# A nanobody against a DUF2190 family protein, step by step

The starting design is a 126-residue nanobody that lies against its target, a DUF2190 family protein, mainly through its third binding loop, CDR3. All structures and outcomes here are computed predictions, untested by experiment.

Target: MRTYVEIGGRMDYTPTEDVSVDDVVVLGGRIGVATTDIPAGKMGVLAVVGVFRLPAVTGTAFAPGEALYWDASAGSLTRDGTGNKPLAGYAWTPKVASANFGEVKID

Starting binder: EVQLVESGGGLVQPGGSLRLSCAASGRPLSRYGMAWFRQAPGQEREFVAGISRSGDSTLYADSVRGRFTNSRDNSKNTLYLQMNSLRAEDTAVYYCAARLGNAKEILETDEYYNYWGQGTLVTVSS

Here is the predicted structure of the unmutated complex.
Amino acid sequence: MRTYVEIGGRMDYTPTEDVSVDDVVVLGGRIGVATTDIPAGKMGVLAVVGVFRLPAVTGTAFAPGEALYWDASAGSLTRDGTGNKPLAGYAWTPKVASANFGEVKID
Amino acid sequence: EVQLVESGGGLVQPGGSLRLSCAASGRPLSRYGMAWFRQAPGQEREFVAGISRSGDSTLYADSVRGRFTNSRDNSKNTLYLQMNSLRAEDTAVYYCAARLGNAKEILETDEYYNYWGQGTLVTVSS
Repeated sequence: MRTYVEIGGRMDYTPTEDVSVDDVVVLGGRIGVATTDIPAGKMGVLAVVGVFRLPAVTGTAFAPGEALYWDASAGSLTRDGTGNKPLAGYAWTPKVASANFGEVKID
Repeated sequence: EVQLVESGGGLVQPGGSLRLSCAASGRPLSRYGMAWFRQAPGQEREFVAGISRSGDSTLYADSVRGRFTNSRDNSKNTLYLQMNSLRAEDTAVYYCAARLGNAKEILETDEYYNYWGQGTLVTVSS
């Protein structure tokens, strides 16, 4: 048995409903980002490492290095991790409060 | 990125009907949750209707429920708002708005929408 499997930047994923490229997919306590359109029942690939620009809540600034969570209901990054939101990653660049996109390092 | 252009506004009598269109270009509309907002003079912009990327889910403001129908034709890259039984209080500039991503809920707050058209005026008066 070998313990090393792969680099781990991407993973195979078979959705139960259609997924569009750049969609966020919740993977238990974390997220991945679809790299292609993935039809329901077909195997596709999620990016699970990298810096991504994703929709973000307004009214709240992000400072680099802050933990960011994914609010699946709003489809947005947030600093508010309550409600068992999965960890998206950490803010990569500053986000001013009025902006509705943020950059997150997913790992 | 996506560009949105509303059309179909105009002058209509109370009780009349009007159909607004929102034509998208630059990106497929199928990637966006869509909504209509409106703003009357001296008022805040308010949510009118929202629709999911697939069109399977819709949400309406209480003031328009039963009178307005929001629909989309992703093959024509167009969002529609059919407005029936129009009232004077429906007079406003109507805006089409788009949000990228896969939100589970239809969002009613204008700050969640990333892309906006320039608006089309609807005037309801006798």

Numbering runs sequentially along each chain, without an antibody scheme. CDR3 meets the target's 72–76 turn and reaches across to target Pro55, Thr58, Asn100 and Phe101. From CDR2, binder Arg53 forms a salt bridge with target Asp23. Each step edits the best design so far, the incumbent.

## The target's turn and its surroundings

Binder Leu100 grazes target Pro55, Glu105 pairs backbones with target Ser73, and Glu111 hydrogen-bonds to target Thr58. Does L100M/E105K/E111K improve affinity? No, predicted affinity is about steady, and the incumbent stays. Both lysines make only faint contact, while binder Met100 and Tyr115 settle against target Phe101, so gains and losses may cancel.

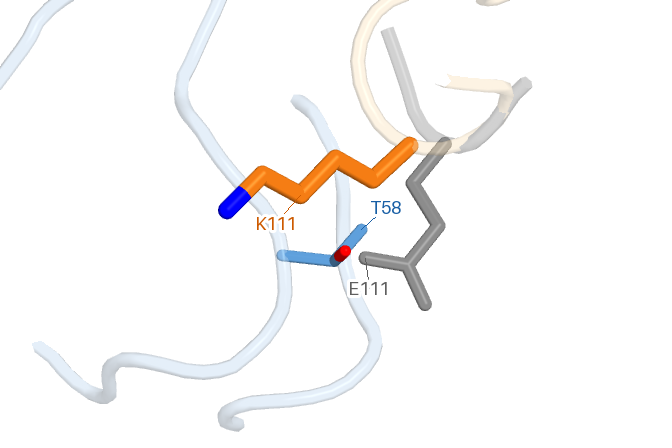
E111K beside target Thr58, with the old side chain gray, the new one orange and target residues blue. Dashes in these pictures mark polar contacts in a single prediction; the discussion ignores those that don't recur across predictions.

Binder Arg99 hydrogen-bonds to target Ser76 and the backbone of Ala74 and Gly75, while binder Ala103 and Tyr112 rest on that alanine. Does R99S/A103S/Y112Q weaken or strengthen binding? It greatly weakens predicted binding. The variant cannot be placed reliably; serine may be too short to replace arginine's bonds.

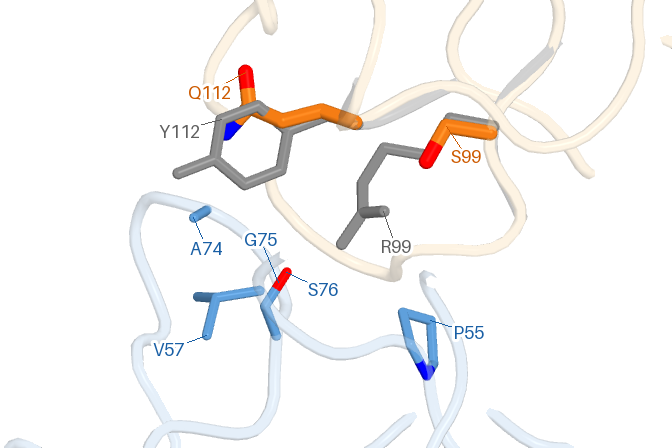
R99S and Y112Q laid onto the earlier pose, near target Pro55 and Ala74–Ser76.

Binder Arg53 and Asn102 both meet target Asp23, and Leu107 leans on target Ala74. Is R53N/N102Y/L107M bad news for binding? Yes, predicted binding suffers badly. No dependable arrangement emerges. Removing the charge that pairs with the aspartate is one plausible cause.

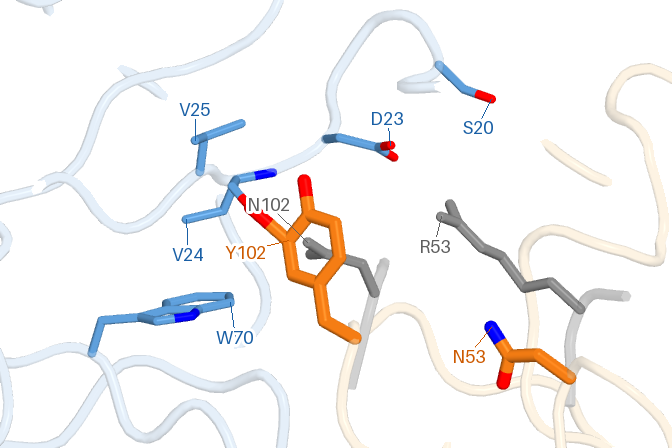
N102Y and R53N near target Asp23, Val24 and Trp70.

Binder Arg99 holds the turn, Leu100 brushes target Pro55, and Tyr113's backbone bonds to target Asn100. Can R99G/L100F/Y113G improve affinity? No, computed affinity drops sharply, and the placement is uncertain. Glycine cannot supply arginine's side-chain bonds, and two glycines may loosen the loop.

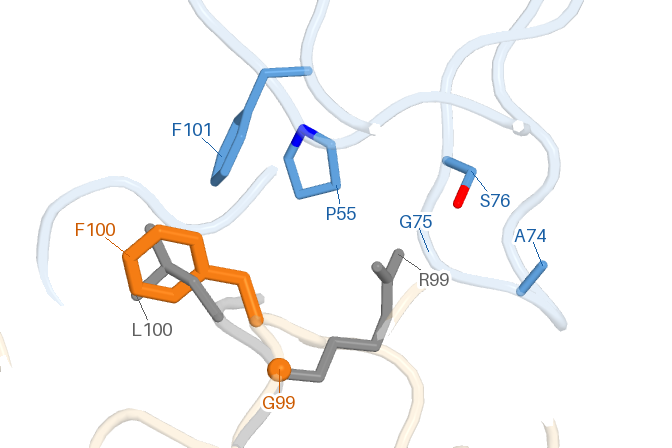
R99G and L100F laid onto the earlier pose, near target Pro55, Gly75 and Phe101.

Binder Arg99 bonds to the turn and Glu111 to target Thr58. Does R99L/E111K weaken or strengthen binding? It weakens predicted binding severely, leaving no trustworthy pose. Since E111K is tolerated in the first step, suspicion falls on leucine, whose side chain cannot donate hydrogen bonds.

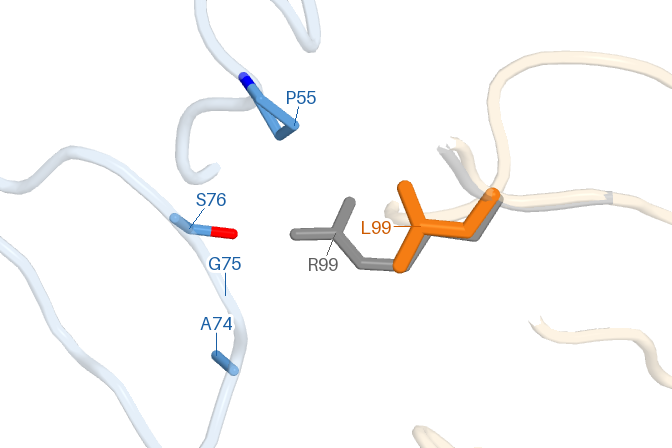
R99L laid onto the earlier pose, beside target Pro55 and Ala74–Ser76.

## Around target Thr58 and Phe101

Binder Asp56 has no lasting contact, while Glu111 and Asn114 hydrogen-bond to target Thr58 and Asn100, respectively. Is D56S/E111K/N114Q bad news? No, good news: predicted binding rises, and this becomes the incumbent.

Lys111 lies along target Val57 and Thr58, and Gln114 against target Asn100 and Phe101, though Arg99 loses its bond to target Ser76. Longer side chains may fit better here, and shedding negative charge may suit a site with several acidic residues.

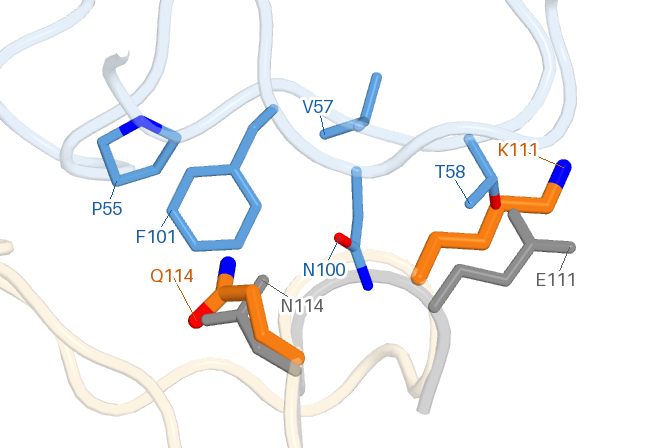
N114Q and E111K with target Val57, Thr58, Asn100 and Phe101.

Binder Lys111 and Gln114 now cover those patches, and Ala103 sits against target Ala74. Does A103F/K111N/Q114W improve affinity? No, predicted affinity falls steeply. There is no reliable structure to inspect, but two large rings may crowd the interface.

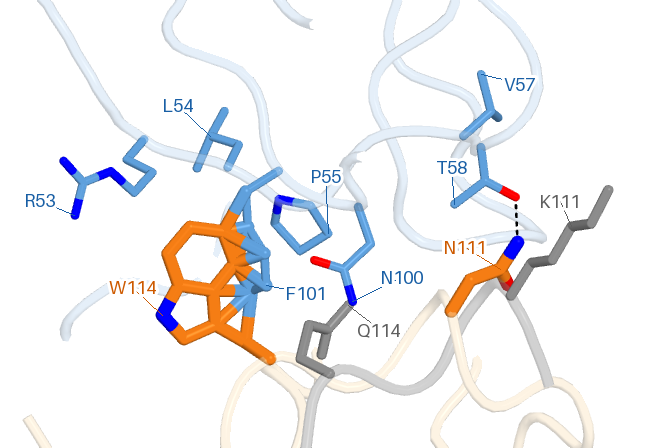
Q114W and K111N near target Pro55, Val57, Thr58, Asn100 and Phe101.

Binder Leu100, Tyr113 and Tyr115 only skim target Pro55, Asn100 and Phe101, respectively. Does L100M/Y113R/Y115R weaken or strengthen binding? Modelled binding is much weaker, with no convincing placement. Such light contacts do not explain the loss; perhaps the tyrosines support the loop's shape.

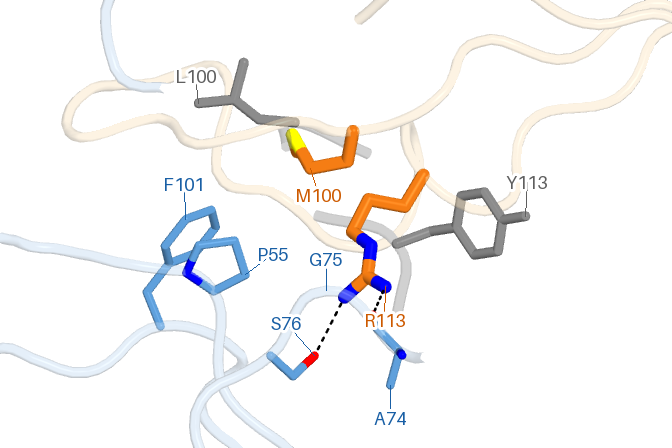
Y113R and L100M with target Pro55, Ala74–Ser76 and Phe101.

## The acidic patch and the span of CDR3

Binder Asn102 touches target Asp23 and bonds to the backbone of target Val24, while Glu105 pairs backbones with target Ser73. Is N102K/E105K bad news? No, predicted binding rises greatly, and both edits carry forward.

Lys102 trades its old contacts for a salt bridge with target Glu17, and Lys105 keeps the backbone pairing. Binder Leu100 and Tyr115 also close onto target Phe101. The new charge pair is a likely contributor, though neither edit is tested alone.

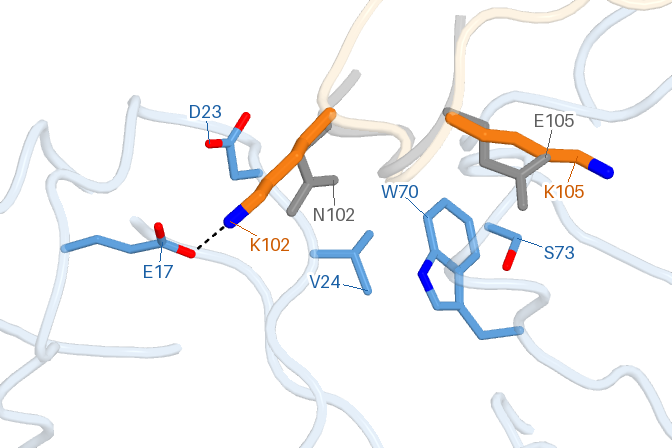
N102K and E105K with target Glu17, Asp23, Val24 and Ser73.

Binder Lys111 now touches target Val57 and pairs backbones with target Thr58, while Gln114 meets target Asn100 and Phe101. Would K111E/Y113M/Q114M improve affinity? No, predicted affinity drops. Met114 keeps its neighbors and adds target Pro55, but Glu111 hardly makes contact. Binder Tyr112 and Tyr115 also leave target Val57 and Phe101, suggesting that this flank loosens.

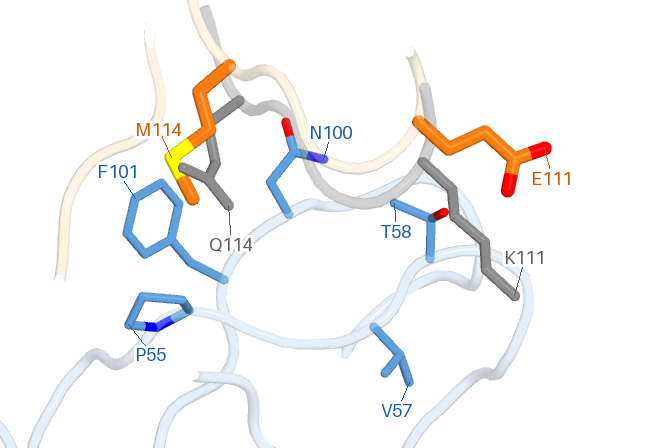
Q114M and K111E near target Pro55, Thr58, Asn100 and Phe101.

Binder Arg99 and Lys105 bond to the turn's backbone, and Tyr112 spans target Val57 and Ala74. Does R99K/K105L/Y112H weaken or strengthen binding? Neither: predicted binding is about level, so the incumbent stays. Lys99 and Leu105 preserve the bonds, while His112 keeps only the valine contact. Lysine apparently can replace arginine as a donor, and the bond at 105 needs only backbone atoms.

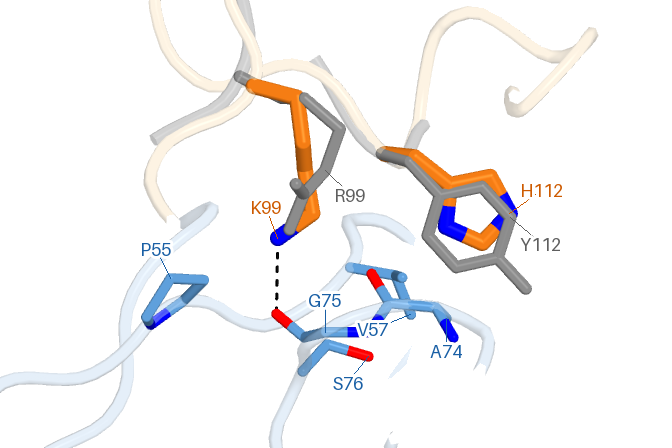
R99K and Y112H beside target Val57, Ala74 and Gly75.

## Between target Pro55 and the turn

Binder Leu100 contacts target Phe101, while Ala103 and Lys105 meet target Ala74 and Ser73. Is L100V/A103D/K105R bad news? Yes, predicted binding suffers heavily, and the pose is unresolved. Aspartate may be costly at 103, where it would press a charge against a methyl group.

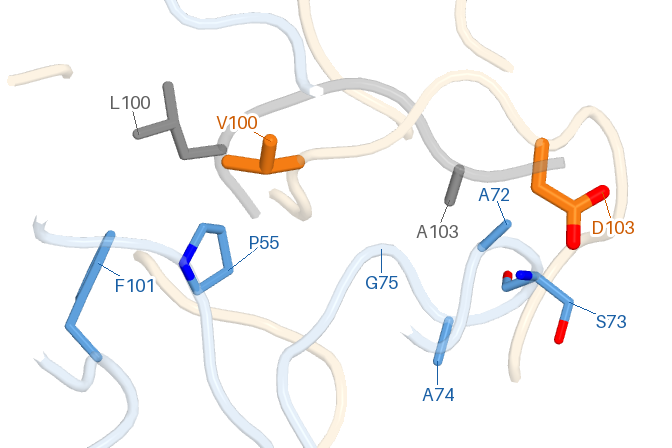
L100V and A103D near target Pro55, Ala74 and Phe101.

Binder Arg99 bonds to the turn, Leu100 rests on target Phe101, and Lys104 pairs backbones with target Ala72 and Ser73. Does R99K/L100F/K104Y improve affinity? Yes, predicted affinity improves, giving a new incumbent.

Lys99 and Tyr104 retain the bonds to the turn, Phe100 spreads across target Asp22, Pro55 and Phe101, and Gln114 gains a bond to target Asn100's backbone. The phenyl ring plausibly fills this surface better. L100F also appears in the unfavorable fourth step, but there position 99 has no side-chain donor.

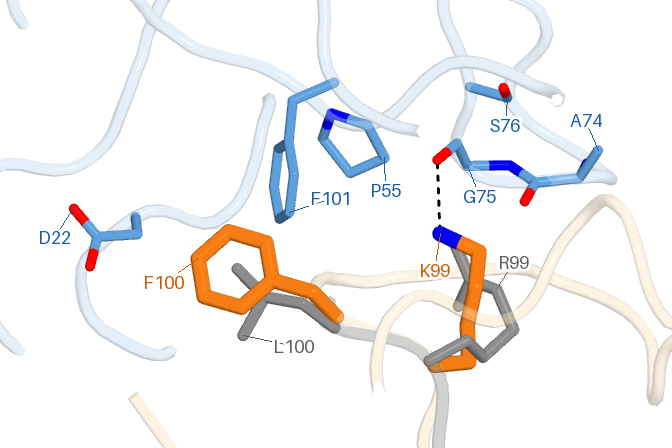
R99K and L100F with target Asp22, Pro55, Ala74, Gly75 and Phe101.

Binder Arg31, in CDR1, lightly brushes target Val21 and Asp22, while Lys99 holds the turn and Phe100 covers its new patch. Does R31G/K99L/F100Y weaken or strengthen binding? It weakens computed binding greatly. The binder shifts, putting Tyr100 on target Ala72 and Ser73 and Leu99 faintly against target Val26. Losing the donor at 99 may again release the turn.

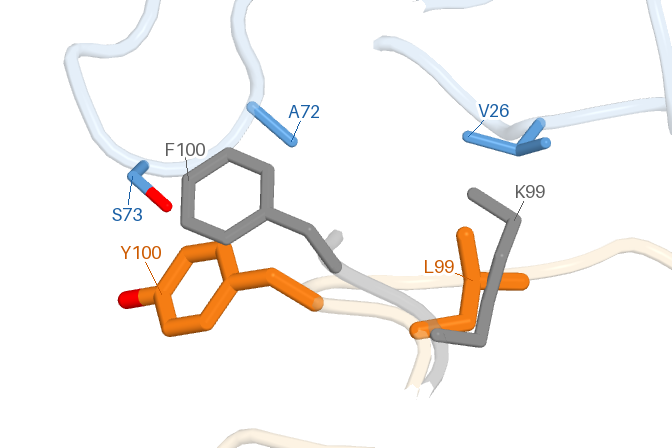
F100Y and K99L near target Val26, Ala72 and Ser73, with the old binder laid onto the new pose.

Binder Lys99 bonds to the backbone of target Ala74 and Gly75, and binder Leu107 touches the same alanine. Is K99Y/L107G bad news? Yes, predicted binding suffers greatly, with no credible docking. Tyrosine probably cannot mimic lysine's flexible reach, while glycine removes a nonpolar side chain.

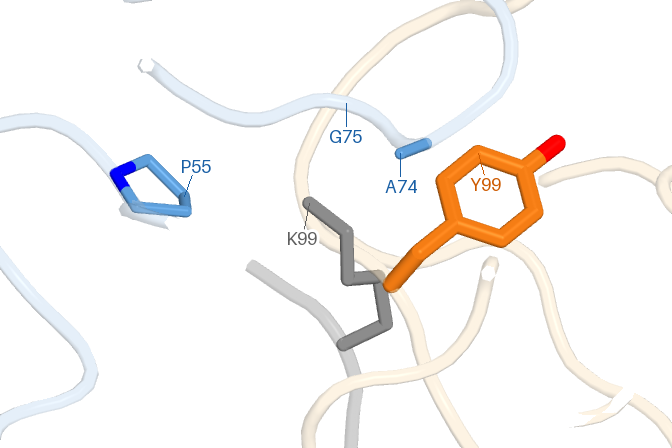
K99Y beside target Pro55, Ala74 and Gly75.

Binder Phe100 covers target Asp22, Pro55 and Phe101; binder Tyr112 meets target Val57 and Ala74, and Tyr113 grazes target Asn100. Can F100V/Y112F/Y113W improve affinity? No, predicted affinity drops. The two new aromatics keep the old contacts, but Val100 no longer reaches the aspartate, suggesting that size matters there.

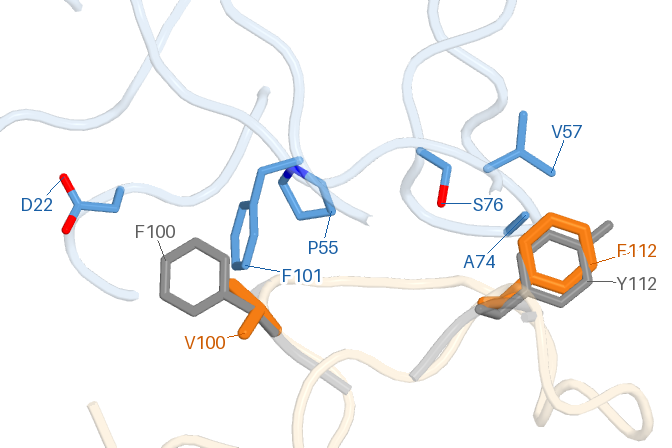
F100V and Y112F with target Asp22, Pro55, Val57, Ala74 and Phe101.

## The backbone contacts and their neighbors

Binder Ala103 nestles against target Ala74, and Lys111 pairs backbones with target Thr58. Does A103V/K111Y weaken or strengthen binding? It weakens predicted binding sharply. Both new residues still touch their partners, but backbone bonds to target Thr58, Ala72 and Ser73 are lost from binder positions 111, 104 and 105. Valine's extra bulk may pry the loop off the turn, though tyrosine could share the blame.

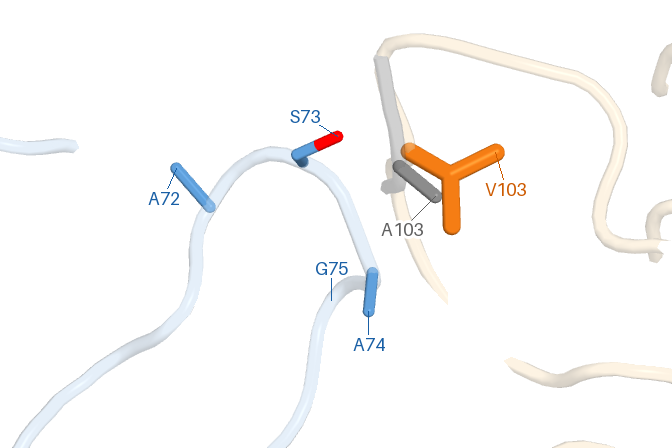
A103V beside target Ala72–Gly75.

Binder Lys99 and Tyr104 bond to the turn, and Phe100 spans target Asp22, Pro55 and Phe101. Is K99R/F100M/Y104K bad news? Yes, modelled binding suffers badly. Met100 misses the proline, and binder Lys105 and Lys111 lose their backbone pairings. Arg99 and Lys104 both belong to earlier incumbents, so replacing the ring with methionine seems the likelier cause.

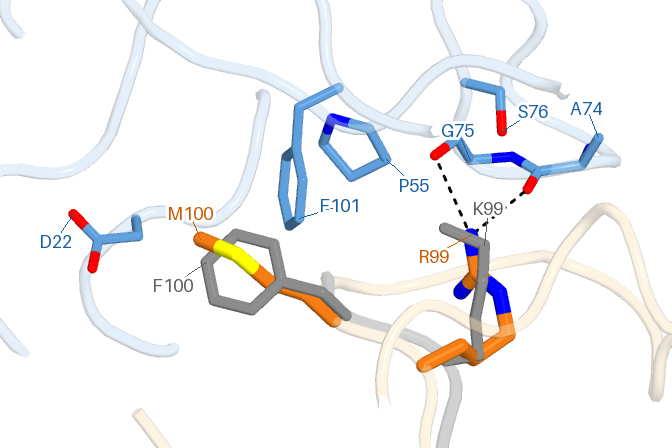
F100M and K99R near target Asp22, Pro55, Gly75 and Phe101.

Binder Phe100 covers the same patch, Lys102 pairs with target Glu17, and Lys111 bonds to target Thr58. Does F100Q/K102N/K111E improve affinity? No, predicted affinity drops. Asn102 regains target Val24 but gives up the salt bridge, Gln100 loses target Asp22, and Glu111 loses the backbone bond. Reduced positive charge and poorer packing may both contribute.

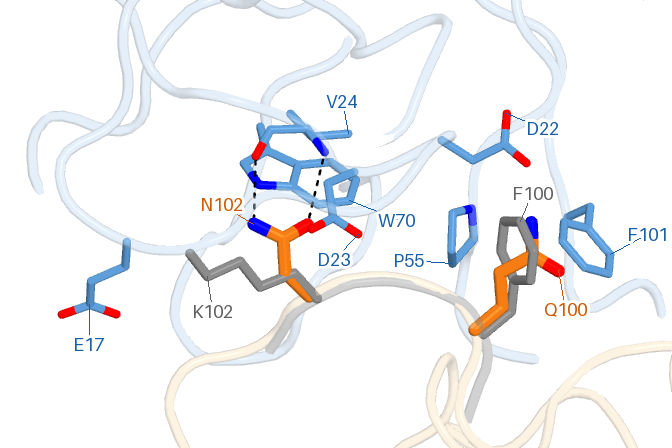
K102N and F100Q with target Glu17, Asp22, Val24, Pro55 and Phe101.

## The whole interface

The best design comes from the thirteenth step and is predicted to bind far better than the start. It carries D56S/R99K/L100F/N102K/K104Y/E105K/E111K/N114Q.

Final binder: EVQLVESGGGLVQPGGSLRLSCAASGRPLSRYGMAWFRQAPGQEREFVAGISRSGSSTLYADSVRGRFTNSRDNSKNTLYLQMNSLRAEDTAVYYCAAKFGKAYKILETDKYYQYWGQGTLVTVSS

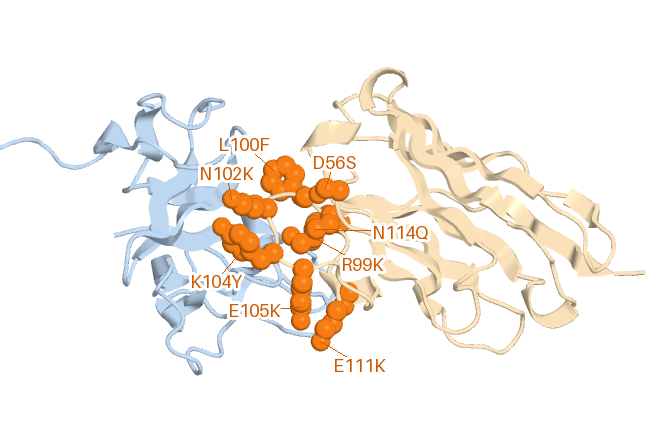
The final complex, with the target pale blue, the binder pale orange and side chains that differ from the start as orange spheres.

The predictions favor a binder that grips the backbone of the target's turn. That means a long, positive donor at binder position 99, either lysine or arginine, and a small alanine at 103. Positions 104 and 105 bond through their own backbones and accept more varied side chains.

Around that core, they favor phenylalanine at 100 against target Pro55 and Phe101, lysine at 102 toward target Glu17, lysine at 111 along target Val57 and Thr58, and glutamine at 114 beside target Asn100. Binder Arg53 stays paired with target Asp23, and binder Leu107 and Tyr112 cover target Ala74.

Because the edits come in groups, these preferences are inferences. The predictions argue most consistently against an uncharged residue at 99 or anything larger than alanine at 103, and they also discourage new glycines in CDR3 and a return to glutamate at 111.